A cysteine on a loop, flanked by a valine and a glycine, marks one edge of the binding site on the DUF2200 domain-containing protein from Porcincola intestinalis. Beside this loop, helices present hydrophobic side chains among lysines, arginines and aspartates.

The target sequence is: MARQSIFDMRVSKIYPLLLQKVERKGRSKEELDATIEWLTGYDMKQVDQDMTYGDFFSHAPAMNPRAELIKGKVCGVQVETIEDPIMQKIRWLDKLVDELSKGKPLDKVLR

The starting design, a 78-residue minibinder, is: DSEDFREMFNFFLNNASEKGRKAILKFAKAVAEGADEEELERLAAEVRKYLPERNFLEFTAFFFLYFDKIAEEVKKLQ

Folding the sequences together gives this model.
């Protein structure tokens, strides 16, 4: 029996969880959307949120090459060590969201 | 939301060795109790020892998404 993976979850389920995380720490939807656009090239106001999370990253219009500068841990995982390219992109976004939630200025979150 | 997390959490518990299950539960309890980042990193390292790498990475990604909900739900059960 196949289990649900994070790759198969819809953006429409995941995006609200990320938004709640940053808003609970006083960050704005605009800051989250700017972070996602910086990383992926998506304008979240125009994206089809019925995409799976795996497809979201696989079909990203413009993955930022400066994402390679994202280093460090999120939930005990050092993001630069992740070998699977799609999982790494997911964890890159998780790292940036974590930095927003911890109060890091947006211009420092965006490398 | 809570049901999705519980289903995923039970999947990891039911498919782990005895040592893996113990490590997962310890990590989840620490999250719910507000453990600092250093403690969570130590406990995550223990989980990593007993899970296949893909399962570990998915486990931590799910915990990141549901972190605030986990703490709230566990407090209600204590």
């Amino acid at each position: 029996m196949a289990r649900q993976s994070i790759f198969d979850m819809r953006v429409s389920k995941i995006y609200p969880l990320l938004l709640q995380k940053v808003e609970r720490k006083g960050r704005s939807k605009e800051e989250l959307d700017a972070t996602i656009e910086w990383l992926t090239g998506y304008d979240m106001k125009q994206v089809d949120q019925d995409m799976t999370y795996g497809d979201f990253f696989s079909h990203a219009p413009a993955m930022n090459p400066r994402a390679e500068l994202i280093k460090g841990k999120v939930c005990g995982v050092q993001v630069e060590t992740i070998e699977d390219p799609i999982m790494q992109k997911i964890r890159w976004l998780d790292k940036l969201v974590d930095e927003l939630s911890k109060g890091k200025p947006l211009d420092k979150v965006l490398r | 939301d809570s049901e999705d997390f519980r289903e995923m959490f039970n999947f990891f518990l039911n498919n782990a060795s005895e040592k893996g299950r113990k490590a997962i539960l310890k990590f989840a309890k620490a999250v719910a109790e507000g453990a600092d980042e250093e403690e969570l990193e130590r406990l995550a390292a223990e989980v990593r020892k007993y899970l296949p790498e893909r399962n570990f990475l998915e486990f931590t990604a799910f915990f990141f998404l549901y972190f605030d909900k986990i703490a709230e739900e566990v407090k209600k059960l204590q």

All structures and changes in binding described here are computed, and none has been checked by measurement. Most of the starting interface comes from the binder's helix 4, where Phe62, Phe64, Leu65 and Tyr66 meet the target's hydrophobic residues and Phe64 reaches the loop cysteine, Cys75. Helices 1 and 3 add further contacts. Each variant mutates the best binder so far, called the working design.

D68W replaces a helix 4 aspartate that lies against the target's Arg24. The mutation is predicted to be binding-neutral and is not kept. Tryptophan stays against Arg24 and also reaches the target's Gln20, but covering more of these polar side chains seems to bring little.

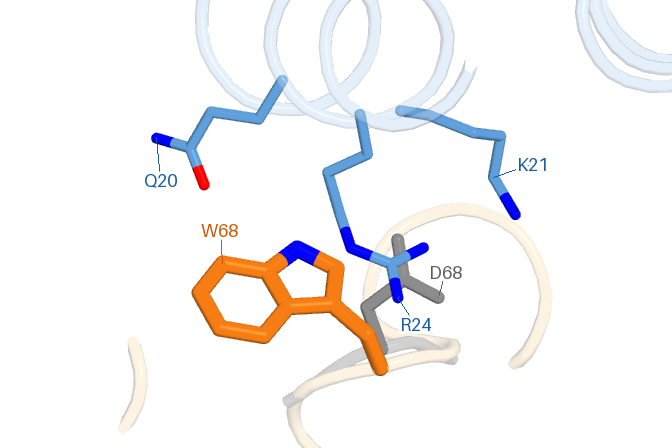
D68W beside the target's Gln20, Lys21 and Arg24, with the old side chain gray, the new one orange and target residues blue. Each close-up shows one of several predicted models, with close polar atoms joined by dashes; a bond that most other predictions lack is treated as absent in the text.

F11Y adds a hydroxyl to a helix 1 ring that rests on the target's Arg3. In this variant, predicted recognition of the target is intact, and the working design stays as it is. Tyrosine keeps the contact and adds the target's Met1, which may be too mobile, at the chain's end, to offer much.

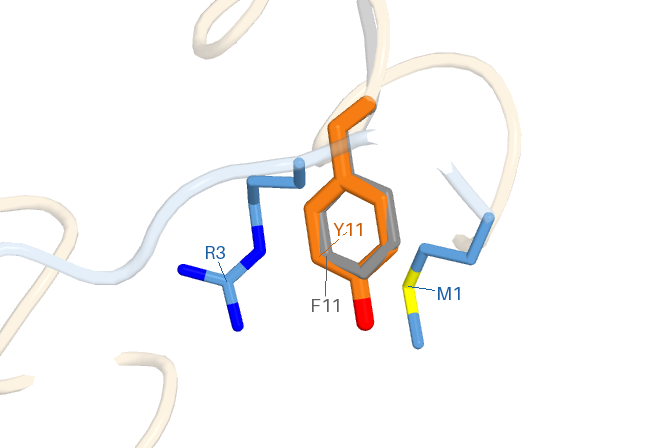
F11Y with the target's Met1 and Arg3.

R48Y+E58T changes Arg48 in helix 3, which has no steady partner, and Glu58 in helix 4, which forms a salt bridge with the target's Arg3 and touches its Ser5. The result is likely a far poorer binder than the working design and is dropped. It cannot be placed on the target with confidence. Losing glutamate's charge and reach is a plausible cause, though the tyrosine could also be responsible.

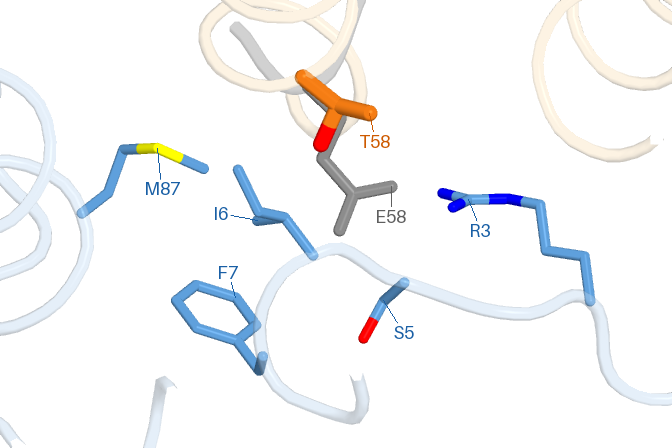
E58T laid onto the earlier design's pose, near the target's Arg3, Ser5, Ile6 and Met87.

T60Y enlarges a helix 4 threonine that touches the target's Val77 and hydrogen-bonds to its Arg91. This variant is a weaker predicted binder and is set aside. Tyrosine meets Val77 and bonds to the backbone of the target's Cys75, but both it and the binder's Ala61 lose contact with Arg91. The ring is probably too bulky to let the helix sit as before.

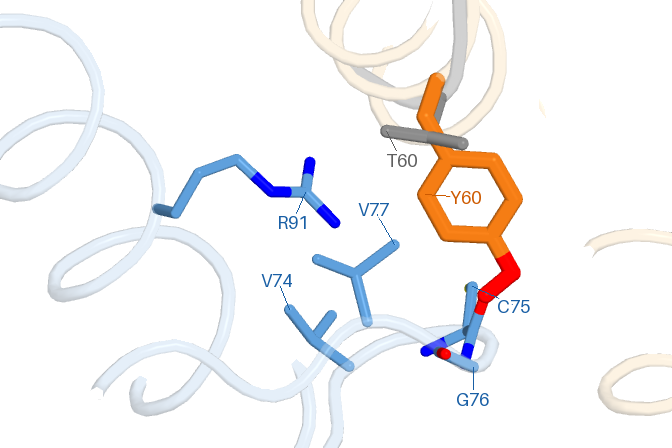
T60Y among the target's Cys75, Val77 and Arg91.

E37M+F56L alters Glu37 in helix 3, which pairs with the target's Lys102 near its like-charged Asp98, and Phe56 in helix 4, which leans on the target's Val77. The pair is a predicted loss for binding and is discarded. Neither new side chain holds a steady contact. Gains elsewhere, including a salt bridge from binder Arg54 to target Asp84, apparently fail to compensate, and either mutation could be at fault.

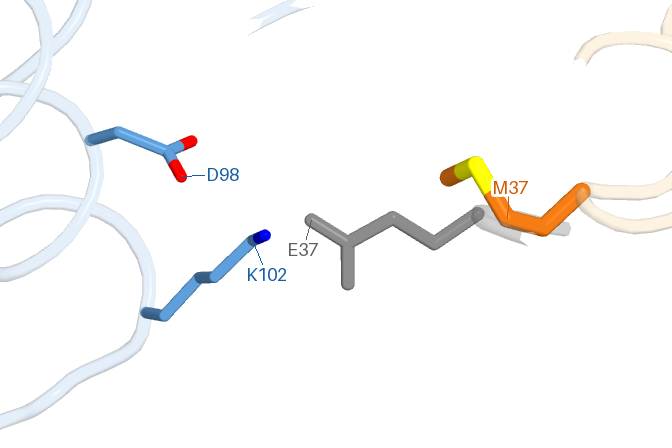
E37M with the target's Asp98 and Lys102.

F56Y gives the ring beside the target's Val77 a hydroxyl. Modelled recognition is about the same, so Phe56 stays. Tyrosine preserves the Val77 contact that leucine lacked, suggesting that an aromatic ring supplies the necessary reach.

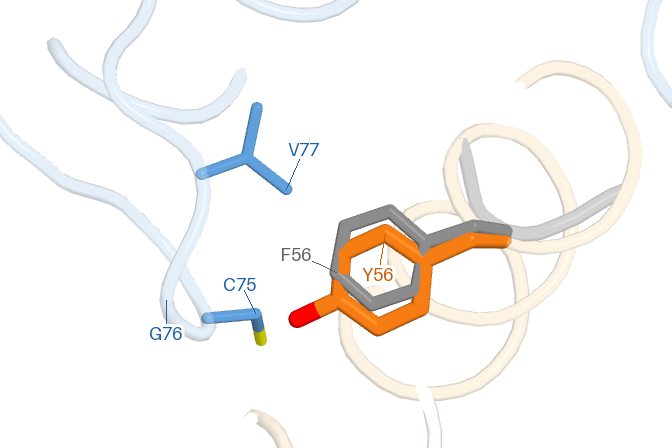
F56Y beside the target's Cys75, Gly76 and Val77.

D68K reverses the charge of the helix 4 residue next to the target's Arg24. This is likely a better binder, and it becomes the working design. Lysine still lies against Arg24, putting two positive charges close together, so the local contact does not explain the gain. The benefit may arise elsewhere: binder Glu37 now touches the target's Lys73 and Val74 and hydrogen-bonds to the backbone of its Cys75.

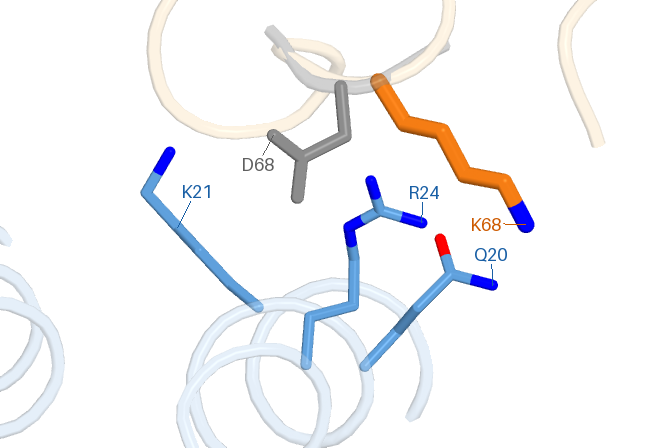
D68K with the target's Gln20, Lys21 and Arg24.

R54K exchanges a helix 4 arginine that contacts the target's Phe7 for another positive residue. The variant is expected to bind equally well and is not adopted. Lysine finds no steady partner, while binder Tyr66 picks up the target's Met9. The Phe7 contact appears dispensable.

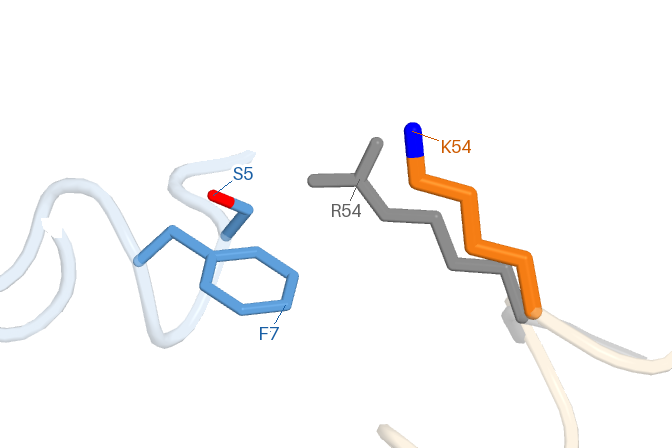
R54K near the target's Ser5 and Phe7.

L57H+F63L changes two helix 4 residues: Leu57, which sits against the target's Ile82 and Met87, and Phe63, which only grazes its Cys75. Together they are a predicted gain for binding, and both are carried forward. Histidine keeps leucine's partners, Leu63 has no steady contact, and binder Tyr66 gains the target's Met9. The helix may settle more comfortably, but that Met9 contact also appeared with R54K, and neither mutation can be credited alone.

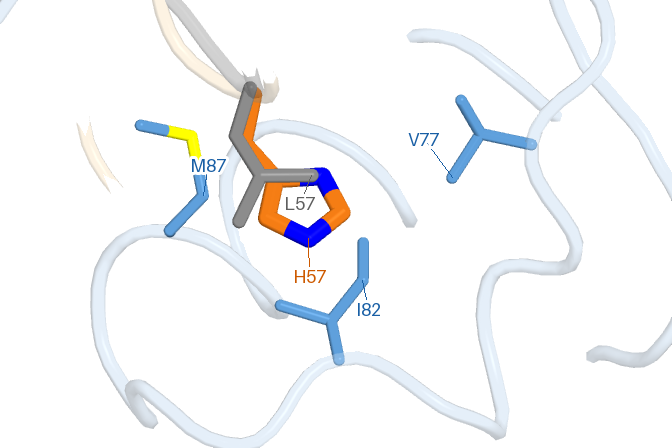
L57H with the target's Val77, Ile82 and Met87.

D4R+R54H replaces Asp4 in helix 1, salt-bridged to the target's Lys13, and Arg54, which touches the target's Phe7. Computed recognition is essentially unchanged, and neither mutation is kept. Arg4 turns to the target's Gln4 and Met9, hydrogen-bonding to the glutamine, while His54 stays on Phe7. The new bonds may simply offset the loss of the salt bridge and of a hydrogen bond from binder Glu58 to target Ser5.

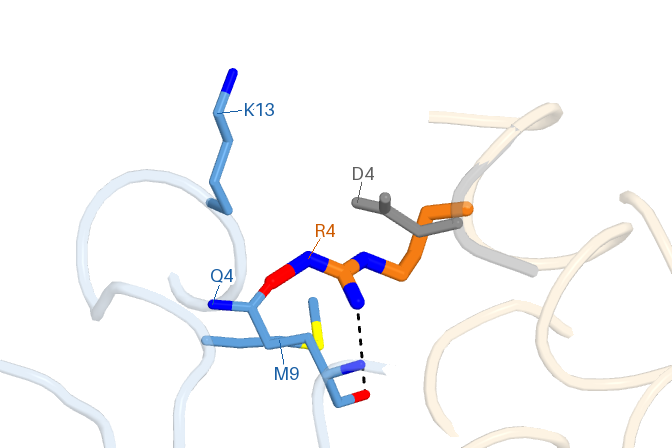
D4R among the target's Gln4, Met9 and Lys13.

F67Q+E73V alters Phe67, which brushes the target's Lys21 and Arg24, and Glu73, farther along helix 4 with no steady target contact. The variant is likely a better binder and becomes the working design. Gln67 hydrogen-bonds to Lys21, binder Lys68 shifts from the target's Gln20 toward Arg24, and Val73 has no steady partner either. An amide plausibly suits this charged patch better than a phenyl ring, although the valine's share is unknown.

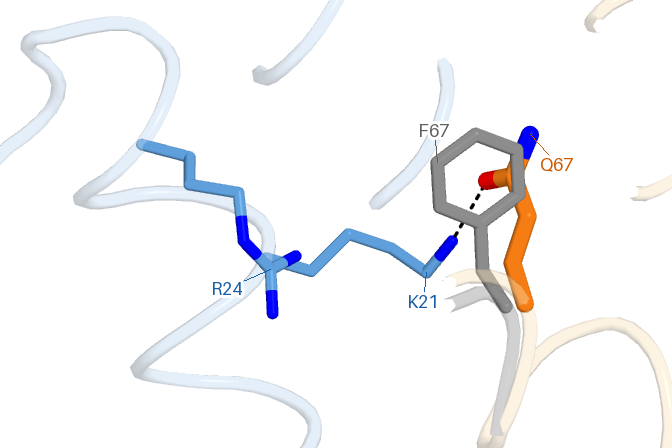
F67Q beside the target's Lys21 and Arg24.

M8F+F27W enlarges Met8 in helix 1, which lacks a steady contact, and Phe27 in helix 2, which just reaches the target's Cys75. This variant is predicted to be a far weaker binder and is rejected. Phe8 skims the target's Arg3 and Gln4. Trp27 bonds to the Cys75 backbone, while binder Glu37 loses its own bond there and its contact with target Val74, and binder Thr60 leaves target Val77. The indole may be disturbing a better arrangement around the loop.

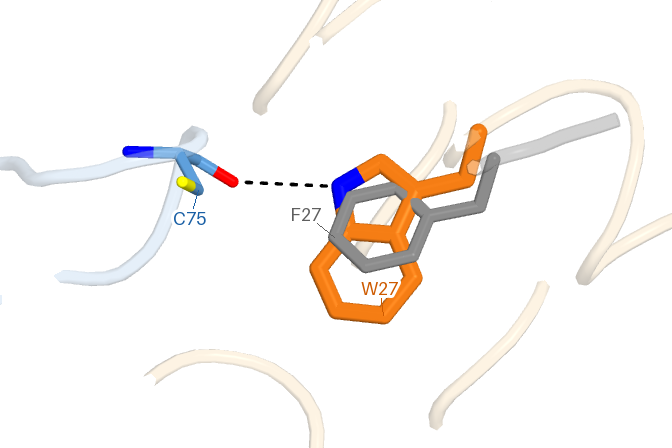
F27W with the target's Cys75.

M8F+E41A combines the same helix 1 mutation with a trimming of Glu41 in helix 3, which touches the target's Lys73 and Gly76 and forms a salt bridge with that lysine. The pair is binding-neutral in the prediction and is not retained. Phe8 rests on the target's Arg3 and Met9, and Ala41 keeps both neighbours without the bridge. Since Phe8 is tolerated here, Trp27 becomes the likelier cause of the preceding loss.

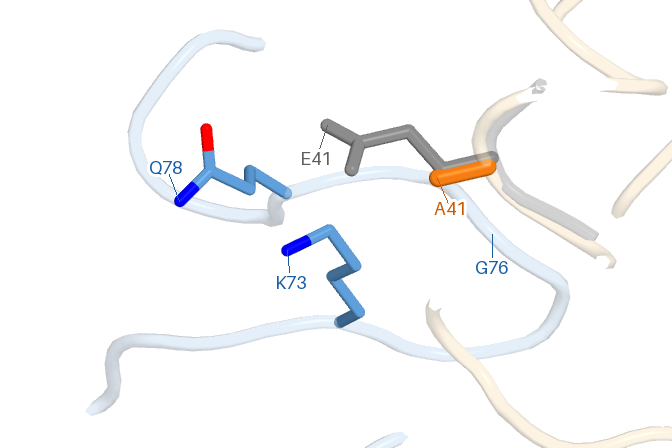
E41A, from M8F+E41A, near the target's Lys73, Gly76 and Gln78.

F11Y+T60A changes the ring on the target's Arg3 and the threonine that contacts its Val77 and Arg91. Predicted recognition is intact, and the working design is unchanged. Tyr11 stays on Arg3, Ala60 only grazes the target's Cys75 and Arg91, and binder Phe27 and Val31 close in on Cys75. Threonine's hydrogen bond thus seems replaceable, which supports bulk as the trouble with T60Y.

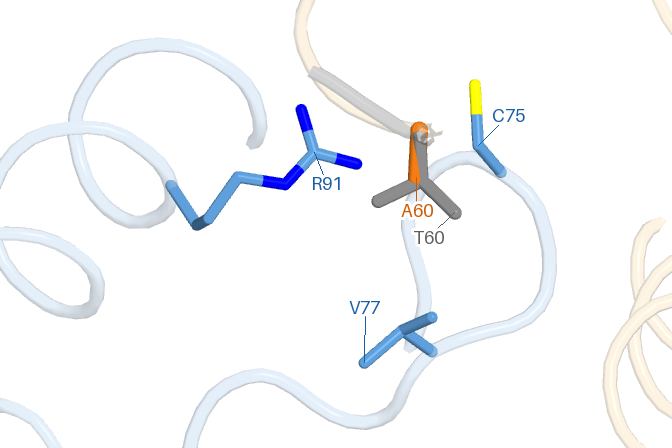
T60A with the target's Cys75, Val77 and Arg91.

R54A shortens a helix 4 arginine that has no steady target contact in the current working design. The variant is likely on par and is not taken up. Alanine makes no steady contact either, and, as with lysine and histidine, the position seems to matter little.

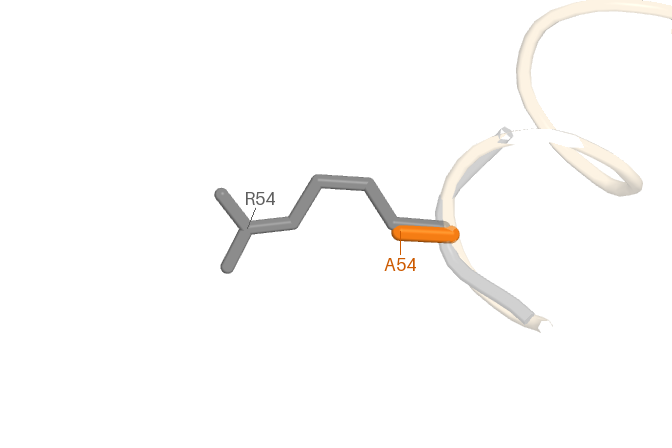
R54A, with no target residue close enough to be drawn.

E41A alone removes the helix 3 carboxylate that pairs with the target's Lys73, near its Gly76. It is modelled as an equally effective binder, so Glu41 remains. Alanine still touches both residues. The salt bridge probably earns little, as is common when water competes for surface charges.

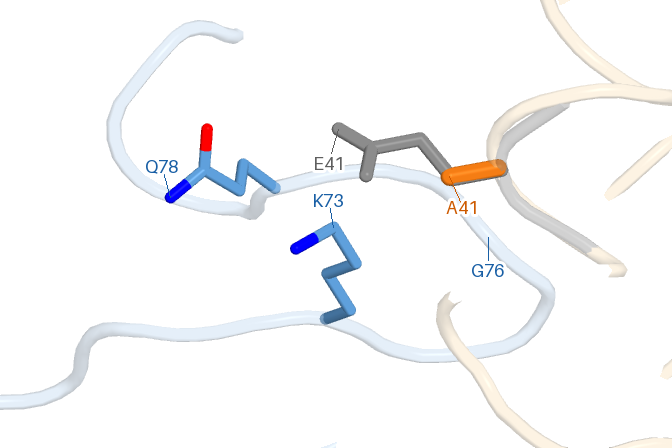
E41A alone, beside the target's Lys73, Gly76 and Gln78.

E41A+A61V again removes that carboxylate and enlarges Ala61 in helix 4, which lies against the target's Arg91. The combination is computed to be binding-neutral and is left behind. Ala41 behaves as before, while Val61 additionally reaches the target's Ile6, Met87 and Ile90. Binder Thr60 loses its hydrogen bond to Arg91, so the extra hydrophobic contact may come at a price.

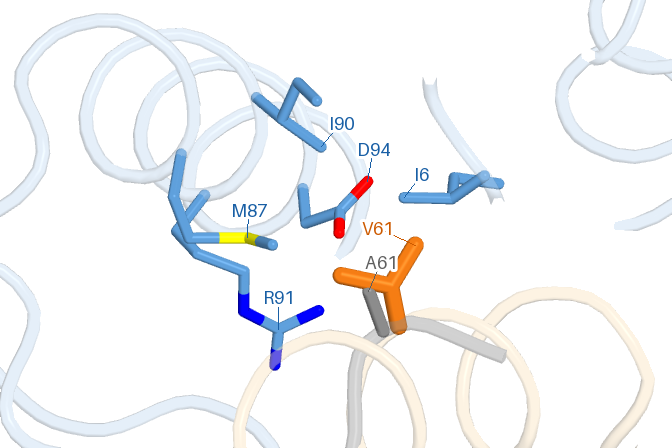
A61V, from E41A+A61V, among the target's Ile6, Met87, Ile90 and Arg91.

A61V alone puts the branched side chain in place of the methyl against the target's Arg91. Expected recognition is again unchanged, and Ala61 stays. Valine adds the target's Ile6 and Ile90, but binder Thr60 loses its hold on target Val77 and Arg91. The mutation appears to trade one set of contacts for another.

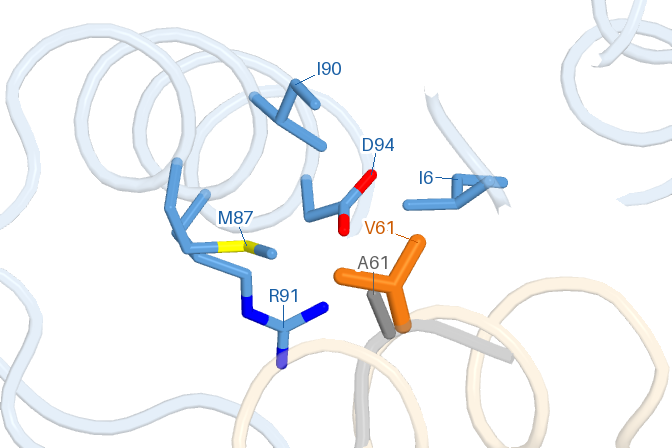
A61V alone, with the target's Ile6, Met87, Ile90 and Arg91.

E37Y+T60E replaces Glu37, which touches the target's Lys73 and Val74 and bonds to the backbone of its Cys75 and Gly76, and Thr60, the partner of target Val77 and Arg91. This is likely a far poorer binder and is discarded. Tyr37 bonds instead to the target's Asp98 and Lys102, Glu60 forms a salt bridge with Arg91, and binder Glu41 no longer nestles against Lys73 and Gly76. Binder Glu53 and Lys68 also come near like charges on the target. A loosened grip on the loop may outweigh the new bonds, though the two mutations cannot be separated.

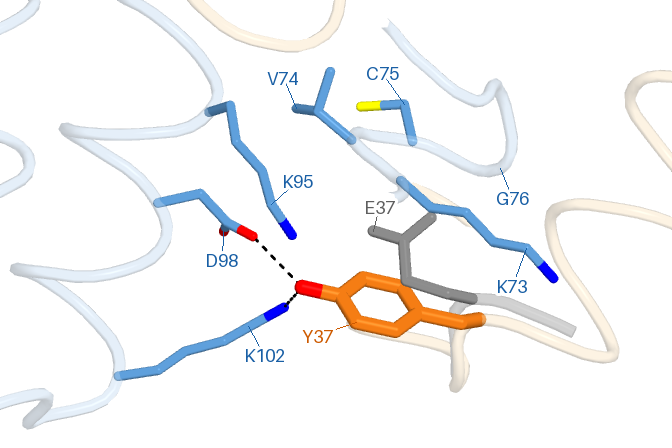
E37Y with the target's Lys73, Val74, Cys75, Gly76, Asp98 and Lys102.

The best design overall carries L57H+F63L+F67Q+D68K+E73V. It is predicted to bind far better than the starting design, with a confidently modelled interface.

Its sequence is: DSEDFREMFNFFLNNASEKGRKAILKFAKAVAEGADEEELERLAAEVRKYLPERNFHEFTAFLFLYQKKIAEVVKKLQ

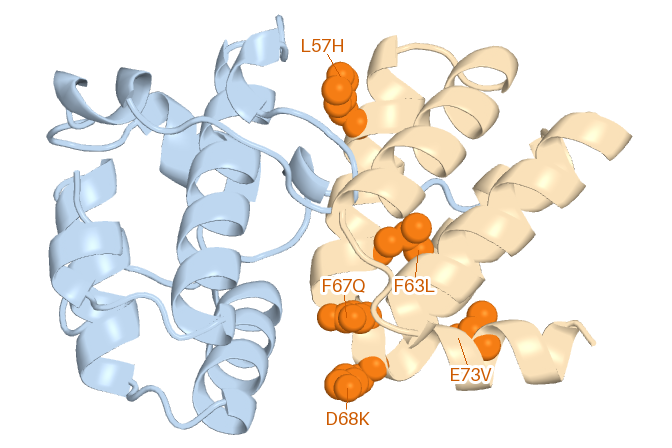
The whole final complex, with the target pale blue, the binder pale orange and the side chains that differ from the start as orange spheres.

Against this target, the predictions favor a helix with a hydrophobic centre and polar edges. Binder Phe62 covers the target's Ile6 and Met9, while Leu65 and Tyr66 meet the target helix bearing Ile14, Leu17 and Leu18. Binder Phe64 sits among the target's Val74, Cys75 and Val97 and makes a backbone hydrogen bond with its Lys21. These central residues were never mutated, so their importance is inferred from the structure.

Around that centre, the favored binder has an aromatic ring at 56, small residues at 60 and 61, and glutamates at 37 and 58, which bond to the target's cysteine loop and to its Ser5 and Ile6, respectively. The predicted gains come with lysine at 68, histidine at 57 together with leucine at 63, and a hydrogen-bonding glutamine at 67 together with valine at 73. Binder positions 4, 11, 41 and 54 tolerate the mutations tried.

The predictions disfavor bulky rings introduced beside the cysteine loop, most clearly at binder position 60 and probably at 27 and 37. They also disfavor every variant that replaces Glu37 or Glu58, although each carries a second mutation. Extra contacts alone do not raise predicted binding, so any new one should be weighed against the contacts it displaces.